An arginine on a strand of the target sits among four binder side chains: one acidic, one aliphatic and two aromatic. The target is an IrrE N-terminal-like domain-containing protein from Microbacteriaceae, and the binder is a nanobody of 118 residues. All the structures and binding effects described here are computed, and none is measured.

Target sequence: MTKPGGYNPFEHAERLGIQIVYRRLTTSNGLWVPDLHAIFLQPRMRAVHERSVLAHELGHACLGHRHSTPKLERQADHFAARHLIDPQHLDYVRRTSSDPNVWANEVGVTLNLLEVFLKSA

Starting nanobody: EVQLVESGGGLVQPGGSLTLSCAASGFTFIDFEMAWYRQAPGKKRELVAGVIGDGIAYYMDSVKGRFTISRDNAKNSVYLQMNSLRAEDTAVYYCAAINLYGPVSIYWGQGTLVTVSS

A model of the two together, with the target as the first chain:
């Protein structure tokens, strides 16, 4: 369970004036479009996945990315992981379970972003 | 040469209705998502509604249930039916043609003014 009052990527987008647009995407679950000042999201994602995707796209926006390369994708993942994951909460969950899928679910991120966080220690 | 020509703007009373049209030329219409944006005085331009090539539409919460976007691929045209208009809908409305795949391409019309006032 995510802690109340933690990082909220929807509020972050609002503060930056970034419009969130839900519509079917063919190649990804999210897309930062700087010329429209908007993030496009695949509709009907599970909440944990949606939070993680939105934070990743906000990484692109905040870091000034205008295109995608493997390096820029890694930077956006690092941004998302650092903002979404409370290290103290993760430490607590790791003491009570050995299953990384449980950890990711409890801290409210995808397993991929959890792994990014753990590698960047 | 890409051209997007909006029409249908004007003055309307609160609660009234208005239909905007945008005629497009100079590109393969079906390959582009068509959208309406608006810019109110002192505000940033914002997306209102969009429709992808196969006709699937999406709306911002502020207009959902009141506005309907549609496209006619045979006429290379997109429409915005605006119902239950409110003062806060007053803005210049822009037609946009957007391709999000491959190199991103965005084309804009010149805009048409909609004023909702008593």
């Amino acid at each position: 369970m995510t802690k109340p009052g933690g990082y909220n990527p929807f509020e972050h987008a609002e503060r930056l004036g970034i419009q969130i647009v839900y519509r079917r995407l063919t190649t990804s679950n999210g897309l930062w479009v700087p010329d429209l000042h908007a993030i496009f999201l695949q509709p009907r994602m599970r909440a944990v996945h949606e939070r993680s995707v939105l934070a990743h796209e906000l990484g692109h926006a905040c870091l000034g990315h205008r295109h995608s390369t493997p390096k820029l994708e890694r930077q956006a993942d690092h941004f998302a992981a650092r903002h979404l994951i409370d290290p103290q909460h993760l430490d607590y969950v790791r003491r009570t379970s050995s299953d990384p899928n449980v950890w990711a679910n409890e801290v409210g991120v995808t397993l991929n972003l959890l792994e990014v966080f753990l590698k960047s220690a | 040469e890409v051209q997007l020509v909006e029409s249908g703007g004007g003055l309307v009373q609160p609660g009234g209705s208005l239909t905007l049209s945008c005629a497009a030329s100079g590109f393969t219409f079906i390959d582009f998502e068509m959208a309406w944006y608006r810019q109110a005085p002192g505000k940033k331009r914002e997306l209102v509604a969009g429709v992808i090539g196969d006709g699937i539409a999406y709306y911002m919460d502020s207009v959902k249930g009141r506005f309907t976007i549609s496209r006619d691929n045979a006429k290379n045209s997109v429409y915005l039916q605006m119902n239950s208009l409110r003062a806060e809908d007053t803005a210049v409305y822009y037609c946009a043609a957007i391709n999000l795949y491959g190199p991103v391409s965005i084309y804009w019309g010149q805009g048409t003014l909609v004023t909702v006032s008593s």

That arginine is the target's Arg23. Numbering runs sequentially along each chain, with no antibody scheme. Each variant is made from the best design so far, called the reference, and compared with it.

## Variant 1: positions 33 and 100

Problem: The binder's Glu33, in CDR1, forms a salt bridge with target Arg23, and its Leu100, in CDR3, rests on target Leu31, Val33 and Phe40. Briefly: glutamate 33 to arginine, leucine 100 to isoleucine, and binding?

Solution: The pair is predicted to impair it, so the reference stays. No reliable binding arrangement emerges. Two facing arginines would probably repel, but that effect cannot be separated from the altered branching at position 100.

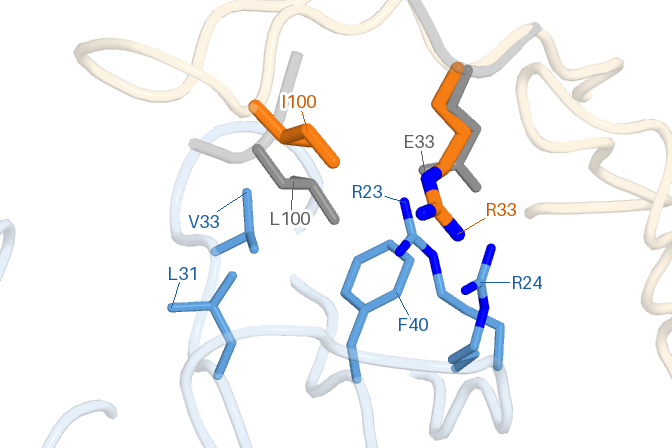
Glutamate 33 to arginine and leucine 100 to isoleucine, overlaid on the earlier pose, with old side chains gray, new ones orange, and target Arg23, Arg24, Leu31, Val33 and Phe40 blue. Each close-up shows one of several predicted models, with close polar atoms joined by dashes; some don't hold up in repeat predictions, and the text doesn't count them.

## Variant 2: position 58

Problem: The binder's Tyr58, in CDR2, lies against target Val21 and Arg23. Could you tell me whether changing tyrosine 58 to glutamine loses or gains affinity?

Solution: It loses predicted affinity and is set aside. The binder's placement becomes uncertain. A flexible amide is probably a poor substitute for a broad ring against valine and the arginine side chain.

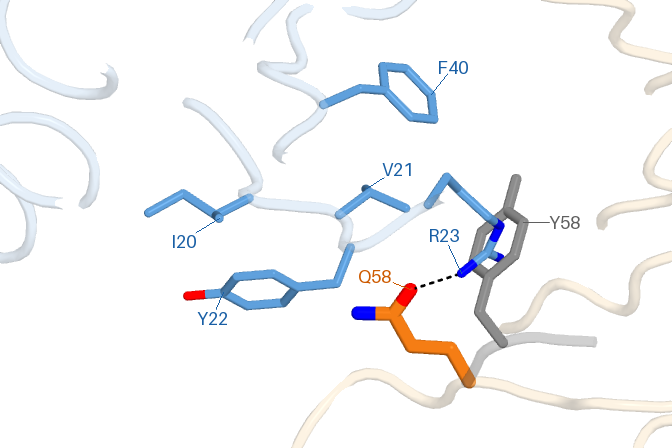
Tyrosine 58 to glutamine, near target Val21, Tyr22 and Arg23.

## Variant 3: position 101

Problem: The binder's Tyr101, in CDR3, hydrogen-bonds to target Arg23 and the backbone of Thr26, and leans on Thr27. Does changing tyrosine 101 to glutamate hurt binding?

Solution: No, it is predicted to help, and this variant becomes the reference. Glu101 hydrogen-bonds to target Thr26. The contacts alone do not explain the gain, though a negative charge may suit a site bearing Arg23 and Arg24.

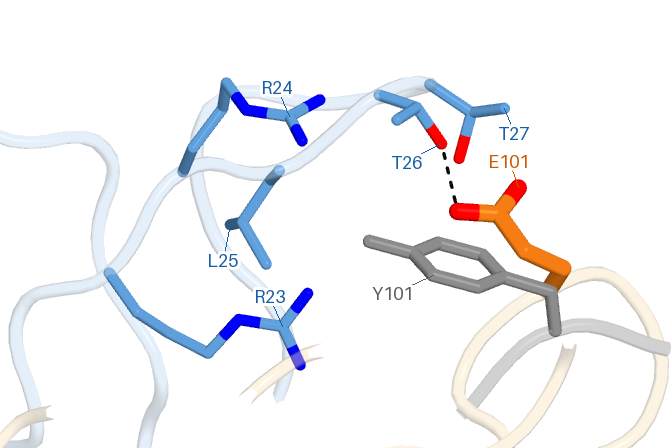
Tyrosine 101 to glutamate, beside the target stretch from Arg23 to Thr27.

## Variant 4: positions 58 and 100

Problem: The binder's Tyr58 covers target Val21 and Arg23, while its Leu100 now meets target Leu31 and Phe40. What do tyrosine 58 to valine and leucine 100 to tyrosine do to binding?

Solution: They greatly impair predicted binding, and neither is kept. There is no dependable structure to inspect. Valine may leave a gap while tyrosine crowds the other patch, but their shares are unknown.

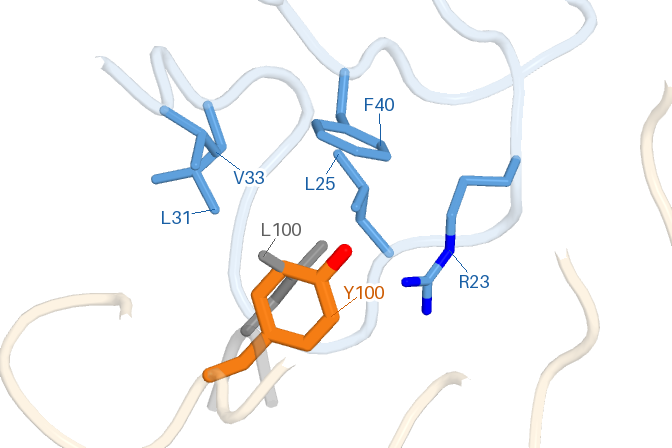
Leucine 100 to tyrosine, overlaid on the earlier pose near target Leu31, Val33 and Phe40.

## Variant 5: positions 58 and 98

Problem: The binder's Ile98, in CDR3, touches Leu36 on a target helix, and its Tyr58 touches target Val21 and Arg23. Would you say that tyrosine 58 to proline with isoleucine 98 to methionine loses or gains affinity?

Solution: Computed affinity falls steeply, so the reference holds. The new contacts are uncertain. Proline removes the aromatic ring and methionine adds flexibility, and either could loosen the fit.

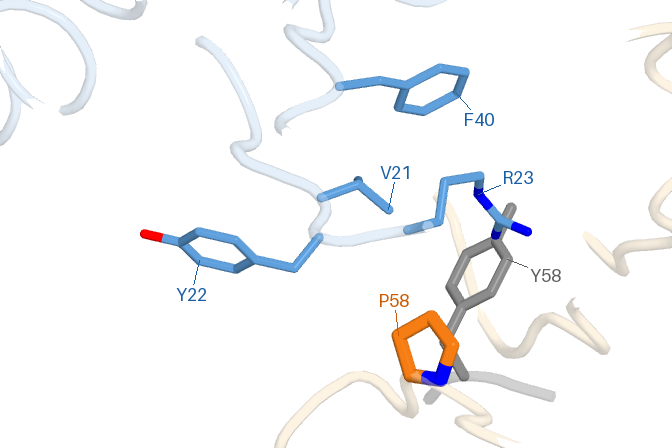
Tyrosine 58 to proline, with target Val21, Tyr22, Arg23 and Phe40.

## Variant 6: position 58

Problem: Does changing tyrosine 58 to alanine, which removes the ring lying on target Val21 and Arg23, hurt binding?

Solution: Yes, modelled binding suffers badly, and Tyr58 stays. The binder cannot be placed with any assurance. A methyl group presumably covers too little of the surface that the ring buries.

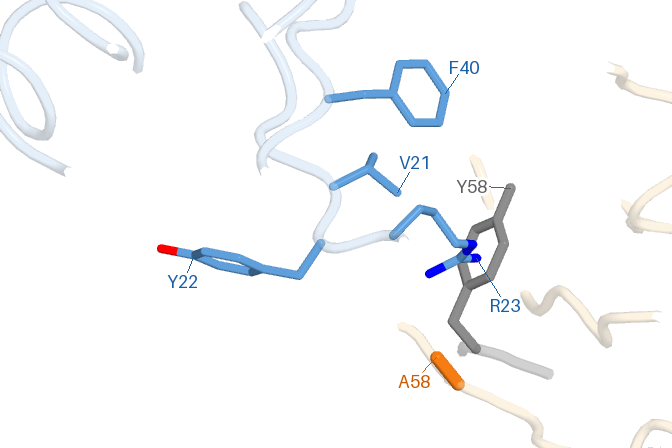
Tyrosine 58 to alanine, with target Val21, Tyr22, Arg23 and Phe40.

## Variant 7: position 100

Problem: The binder's Leu100 nestles against target Leu31 and Phe40. In brief: leucine 100 to glutamate, and binding?

Solution: It is predicted to impair binding severely and is dropped. No trustworthy pose results. The likely cost is a charge stripped of water against a hydrophobic patch. Notice how differently glutamate fares at the adjacent positions 100 and 101.

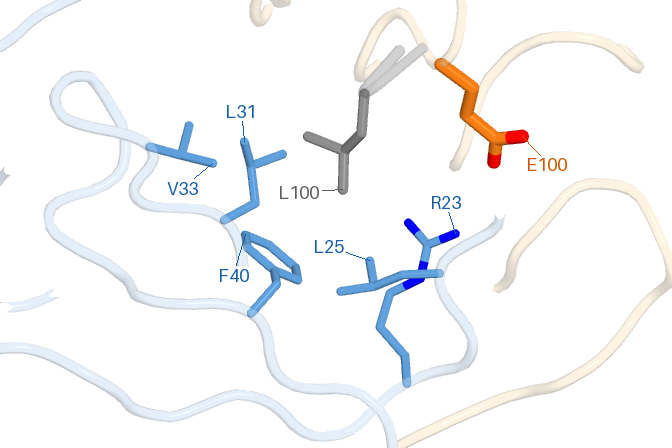
Leucine 100 to glutamate, overlaid on the earlier pose near target Leu31, Val33 and Phe40.

## Variant 8: position 54

Problem: The binder's Asp54, in CDR2, forms a salt bridge with target Arg24. Can anyone tell me whether changing aspartate 54 to asparagine loses or gains affinity?

Solution: It loses computed affinity, so Asp54 remains. The bound geometry is unclear. Asparagine has nearly the same shape but is neutral, which suggests that the charge matters.

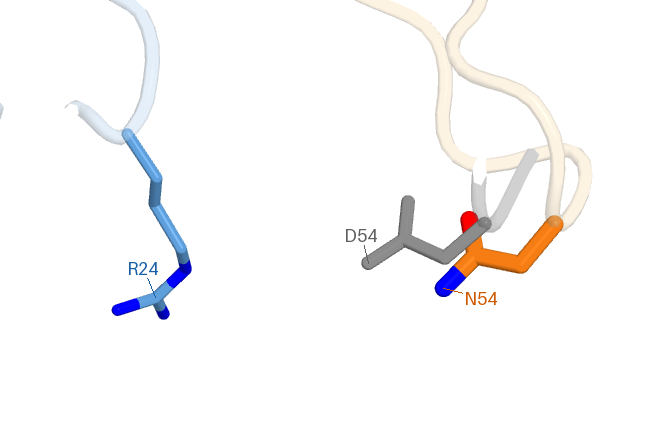
Aspartate 54 to asparagine, beside target Arg24.

## Variant 9: position 54

Problem: Take the same salt bridge to target Arg24. Does changing aspartate 54 to phenylalanine hurt binding?

Solution: Yes, the predicted loss is large, and the reference is unchanged. Again the placement is unreliable. Phenylalanine removes the charge and adds hydrophobic bulk, which may be why it costs more than asparagine.

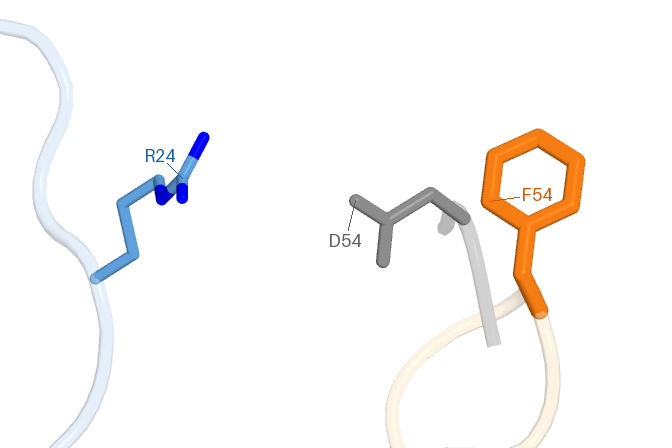
Aspartate 54 to phenylalanine, beside target Arg24.

## Variant 10: position 33

Problem: The binder's Glu33 lies along target Arg23 and pairs with its charge. Briefly: glutamate 33 to tyrosine, and binding?

Solution: Modelled binding is much weaker, and the replacement is discarded. No convincing complex emerges. Rings can stack on arginine, but here one apparently cannot make up for the salt bridge.

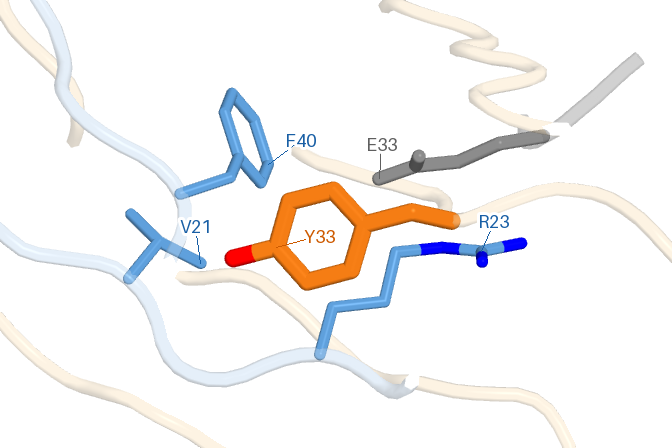
Glutamate 33 to tyrosine, with target Val21, Arg23 and Phe40.

## Variant 11: position 33

Problem: Changing glutamate 33 to aspartate shortens this partner of target Arg23 by one methylene. Please tell me, does the variant lose or gain affinity?

Solution: It gains a great deal of predicted affinity and becomes the reference. Asp33 keeps the salt bridge, and the binder's Leu100 now also reaches target Arg23. The shorter acid may give up less freedom on binding, or leave the arginine room to settle against the leucine.

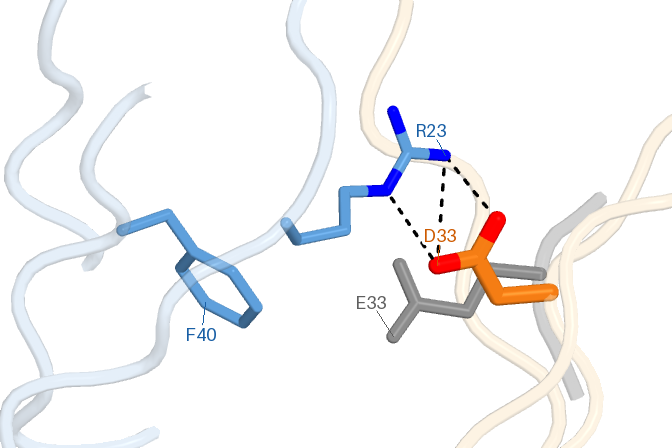
Glutamate 33 to aspartate, with target Arg23 and Phe40.

## Variant 12: position 33

Problem: The binder's Asp33 now holds the salt bridge to target Arg23. Does changing aspartate 33 to glutamine hurt binding?

Solution: Yes, computed binding drops sharply, so Asp33 stays. The nanobody adopts a different pose, in which Gln33 only grazes target Gln19, Leu36 and His37. This suggests that the charge pair helps orient the whole binder.

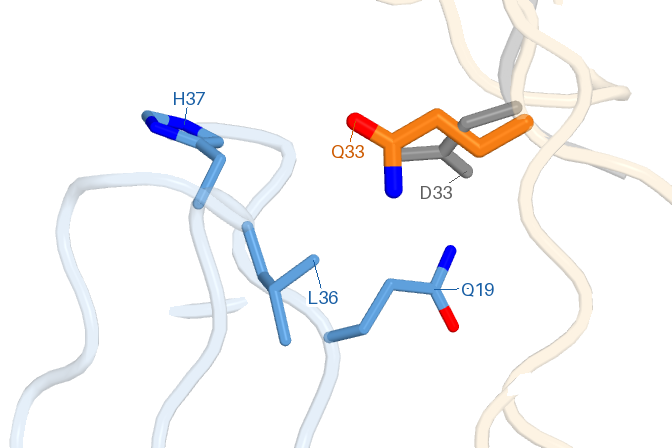
Aspartate 33 to glutamine, with the old binder overlaid on the new pose near target Gln19, Leu36 and His37.

## Variant 13: positions 33 and 58

Problem: The binder's Asp33 and Tyr58 both engage target Arg23, and the ring also covers target Val21. What do aspartate 33 to glutamate and tyrosine 58 to glutamine do to binding?

Solution: They are predicted to impair it greatly and are not carried forward. The contacts cannot be read reliably. Both probably contribute, since each new residue is the less favored one in an earlier single comparison.

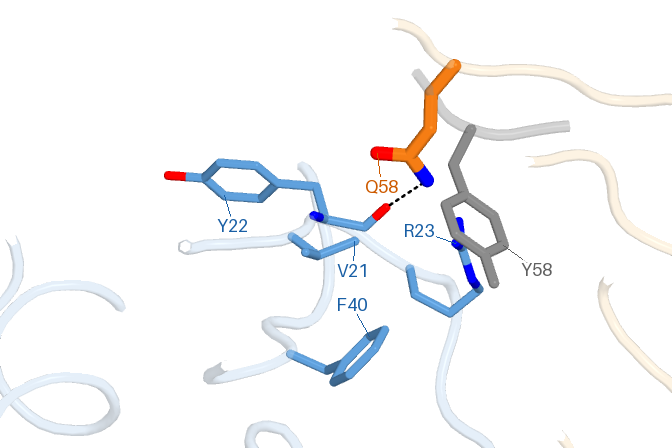
Tyrosine 58 to glutamine, with target Val21, Tyr22, Arg23 and Phe40.

## Variant 14: positions 33 and 58

Problem: Start from those same contacts with target Arg23 and Val21. Could you tell me whether aspartate 33 to methionine with tyrosine 58 to arginine loses or gains affinity?

Solution: Expected affinity falls a long way, and the reference stands. The binding mode is unresolved. Removing an acid while adding a positive charge plausibly works against target Arg23, though neither replacement is tested alone.

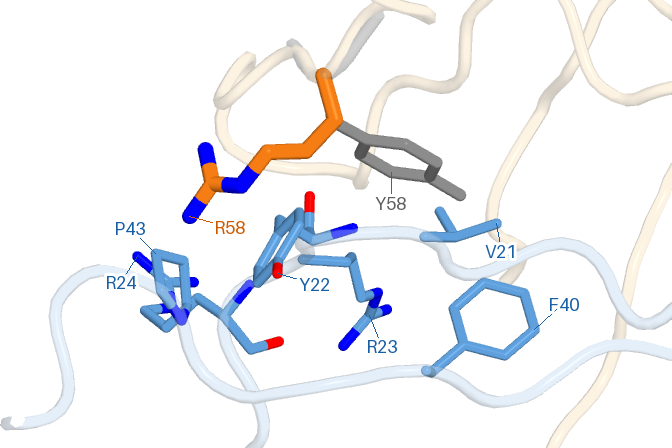
Tyrosine 58 to arginine, overlaid on the earlier pose near target Val21, Arg23, Arg24 and Phe40.

## Variant 15: positions 56 and 58

Problem: In CDR2, the binder's Ile56 brushes target Arg24, and its Tyr58 rests on target Val21 and Arg23. Do isoleucine 56 to tryptophan and tyrosine 58 to lysine hurt binding?

Solution: Yes, predicted binding is far weaker, and both are dropped. Trp56 skims target Tyr22, while Lys58 keeps target Val21 but loses Arg23. The binder's Ile52 also leaves Arg23, and its Asp54 loses the salt bridge to Arg24. Together, the bulk and charge seem to disturb the fit of CDR2.

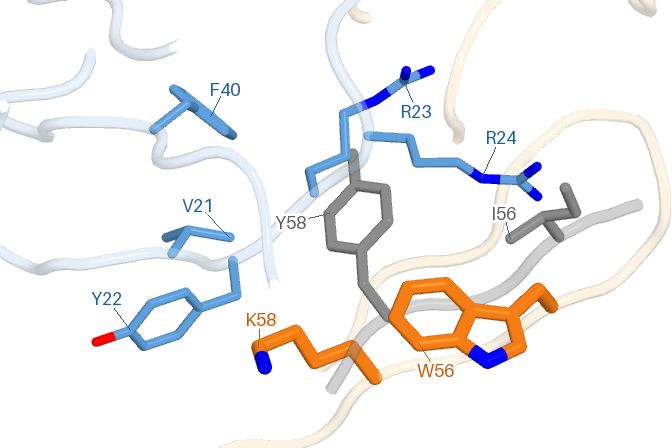
Isoleucine 56 to tryptophan and tyrosine 58 to lysine, with target Val21, Tyr22, Arg23 and Arg24.

## Variant 16: position 58

Problem: Consider the ring over target Val21 and Arg23 by itself. In short: tyrosine 58 to proline, and binding?

Solution: It impairs modelled binding, so Tyr58 is retained. Pro58 hardly reaches target Val21, and the binder's Leu47 shifts its packing from target Val21 to Gln19. The binder's Glu101 gains a salt bridge to target Arg23 and closer contact with Thr26, apparently too little to repay the missing ring.

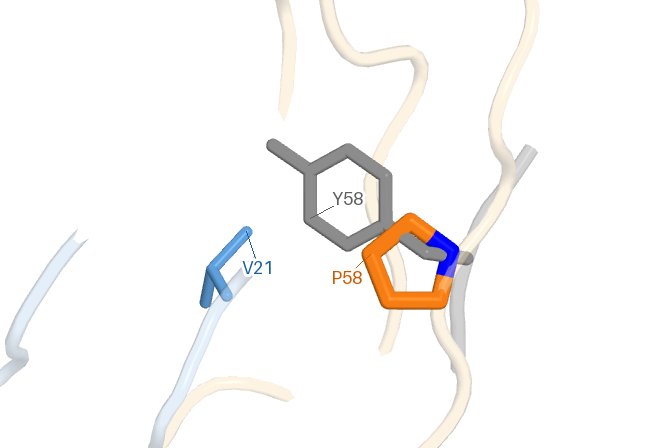
Tyrosine 58 to proline, with the old binder overlaid on the new pose beside target Val21.

## Variant 17: positions 56 and 57

Problem: The binder's Ile56 lightly touches target Arg24, and its Ala57 has no consistent target contact. Would you say that isoleucine 56 to threonine with alanine 57 to proline loses or gains affinity?

Solution: The pair gains predicted affinity and gives the new reference. Thr56 still only brushes target Arg24, and Pro57 makes no lasting contact. In the binder's framework, Met60 picks up target Val21 while Tyr37 releases target Leu36. The direct contacts explain little. Proline may stiffen the loop and threonine may suit an exposed spot, but neither can be credited alone.

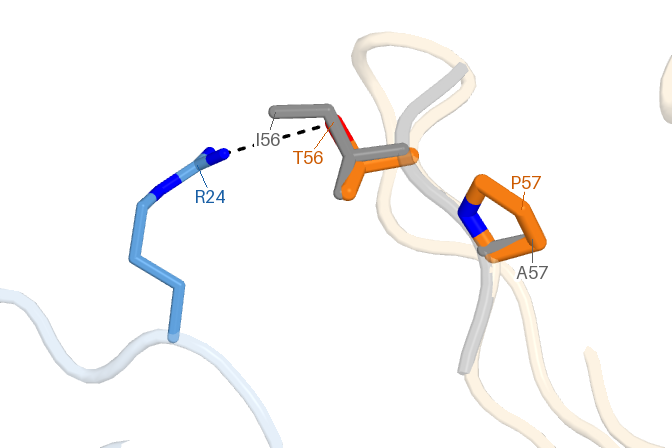
Isoleucine 56 to threonine and alanine 57 to proline, near target Arg24.

## Variant 18: position 101

Problem: The binder's Glu101 hydrogen-bonds to target Thr26. Does changing glutamate 101 to asparagine hurt binding?

Solution: No, predicted binding is essentially unchanged, and the reference keeps Glu101. Asn101 makes only glancing contact with target Thr26, and the binder's Met60 and Leu100 lose target Val21 and Leu31, respectively. The charge and hydrogen bond thus seem dispensable, so the earlier gain here may owe more to removing tyrosine.

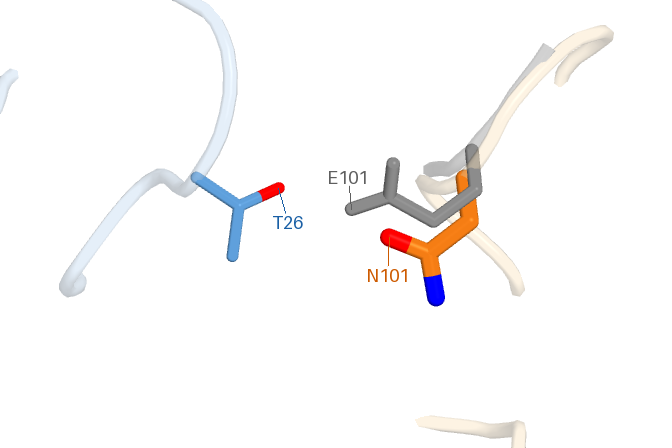
Glutamate 101 to asparagine, beside target Thr26.

## What this target wants

The best design overall is variant 17, predicted to bind far better than the start, with a confidently modelled interface. It carries glutamate 33 to aspartate, isoleucine 56 to threonine, alanine 57 to proline and tyrosine 101 to glutamate.

Final nanobody: EVQLVESGGGLVQPGGSLTLSCAASGFTFIDFDMAWYRQAPGKKRELVAGVIGDGTPYYMDSVKGRFTISRDNAKNSVYLQMNSLRAEDTAVYYCAAINLEGPVSIYWGQGTLVTVSS

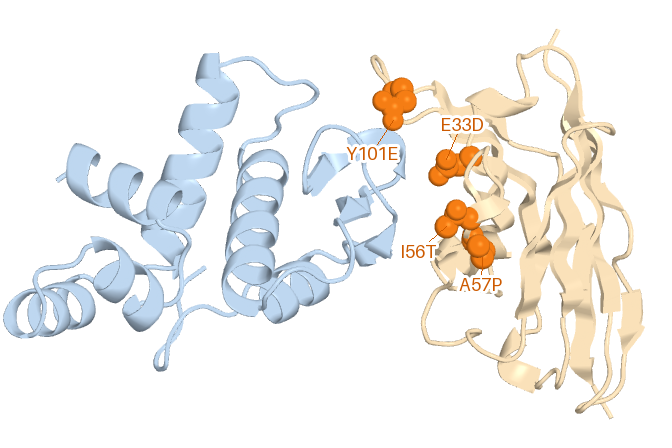
The whole final complex, with the target pale blue, the binder pale orange, and side chains that differ from the start as orange spheres.

The predictions favor a short acid for each of two target arginines: binder Asp33 for Arg23 and binder Asp54 for Arg24. Around these charge pairs they favor broad or hydrophobic side chains, with Tyr58 over target Val21 and Arg23, and Leu100 against target Arg23, Leu31 and Phe40. At the edge, binder position 101 accepts glutamate or asparagine, and Thr56 and Pro57 are favored as a pair.

Other binder residues complete the modelled interface, though none is varied alone. Ile52 meets both arginines, Leu47 and Met60 cover target Val21, and Leu47 adds a backbone hydrogen bond to target Gln19. Val104 touches target Val33, while Ile98, Ile106 and Trp108 gather around target Leu36.

The predictions argue against lengthening the acid at binder position 33, giving up the negative charge at 33 or 54, putting an acid at 100, or trading the ring at 58 for a small, flexible or positively charged side chain.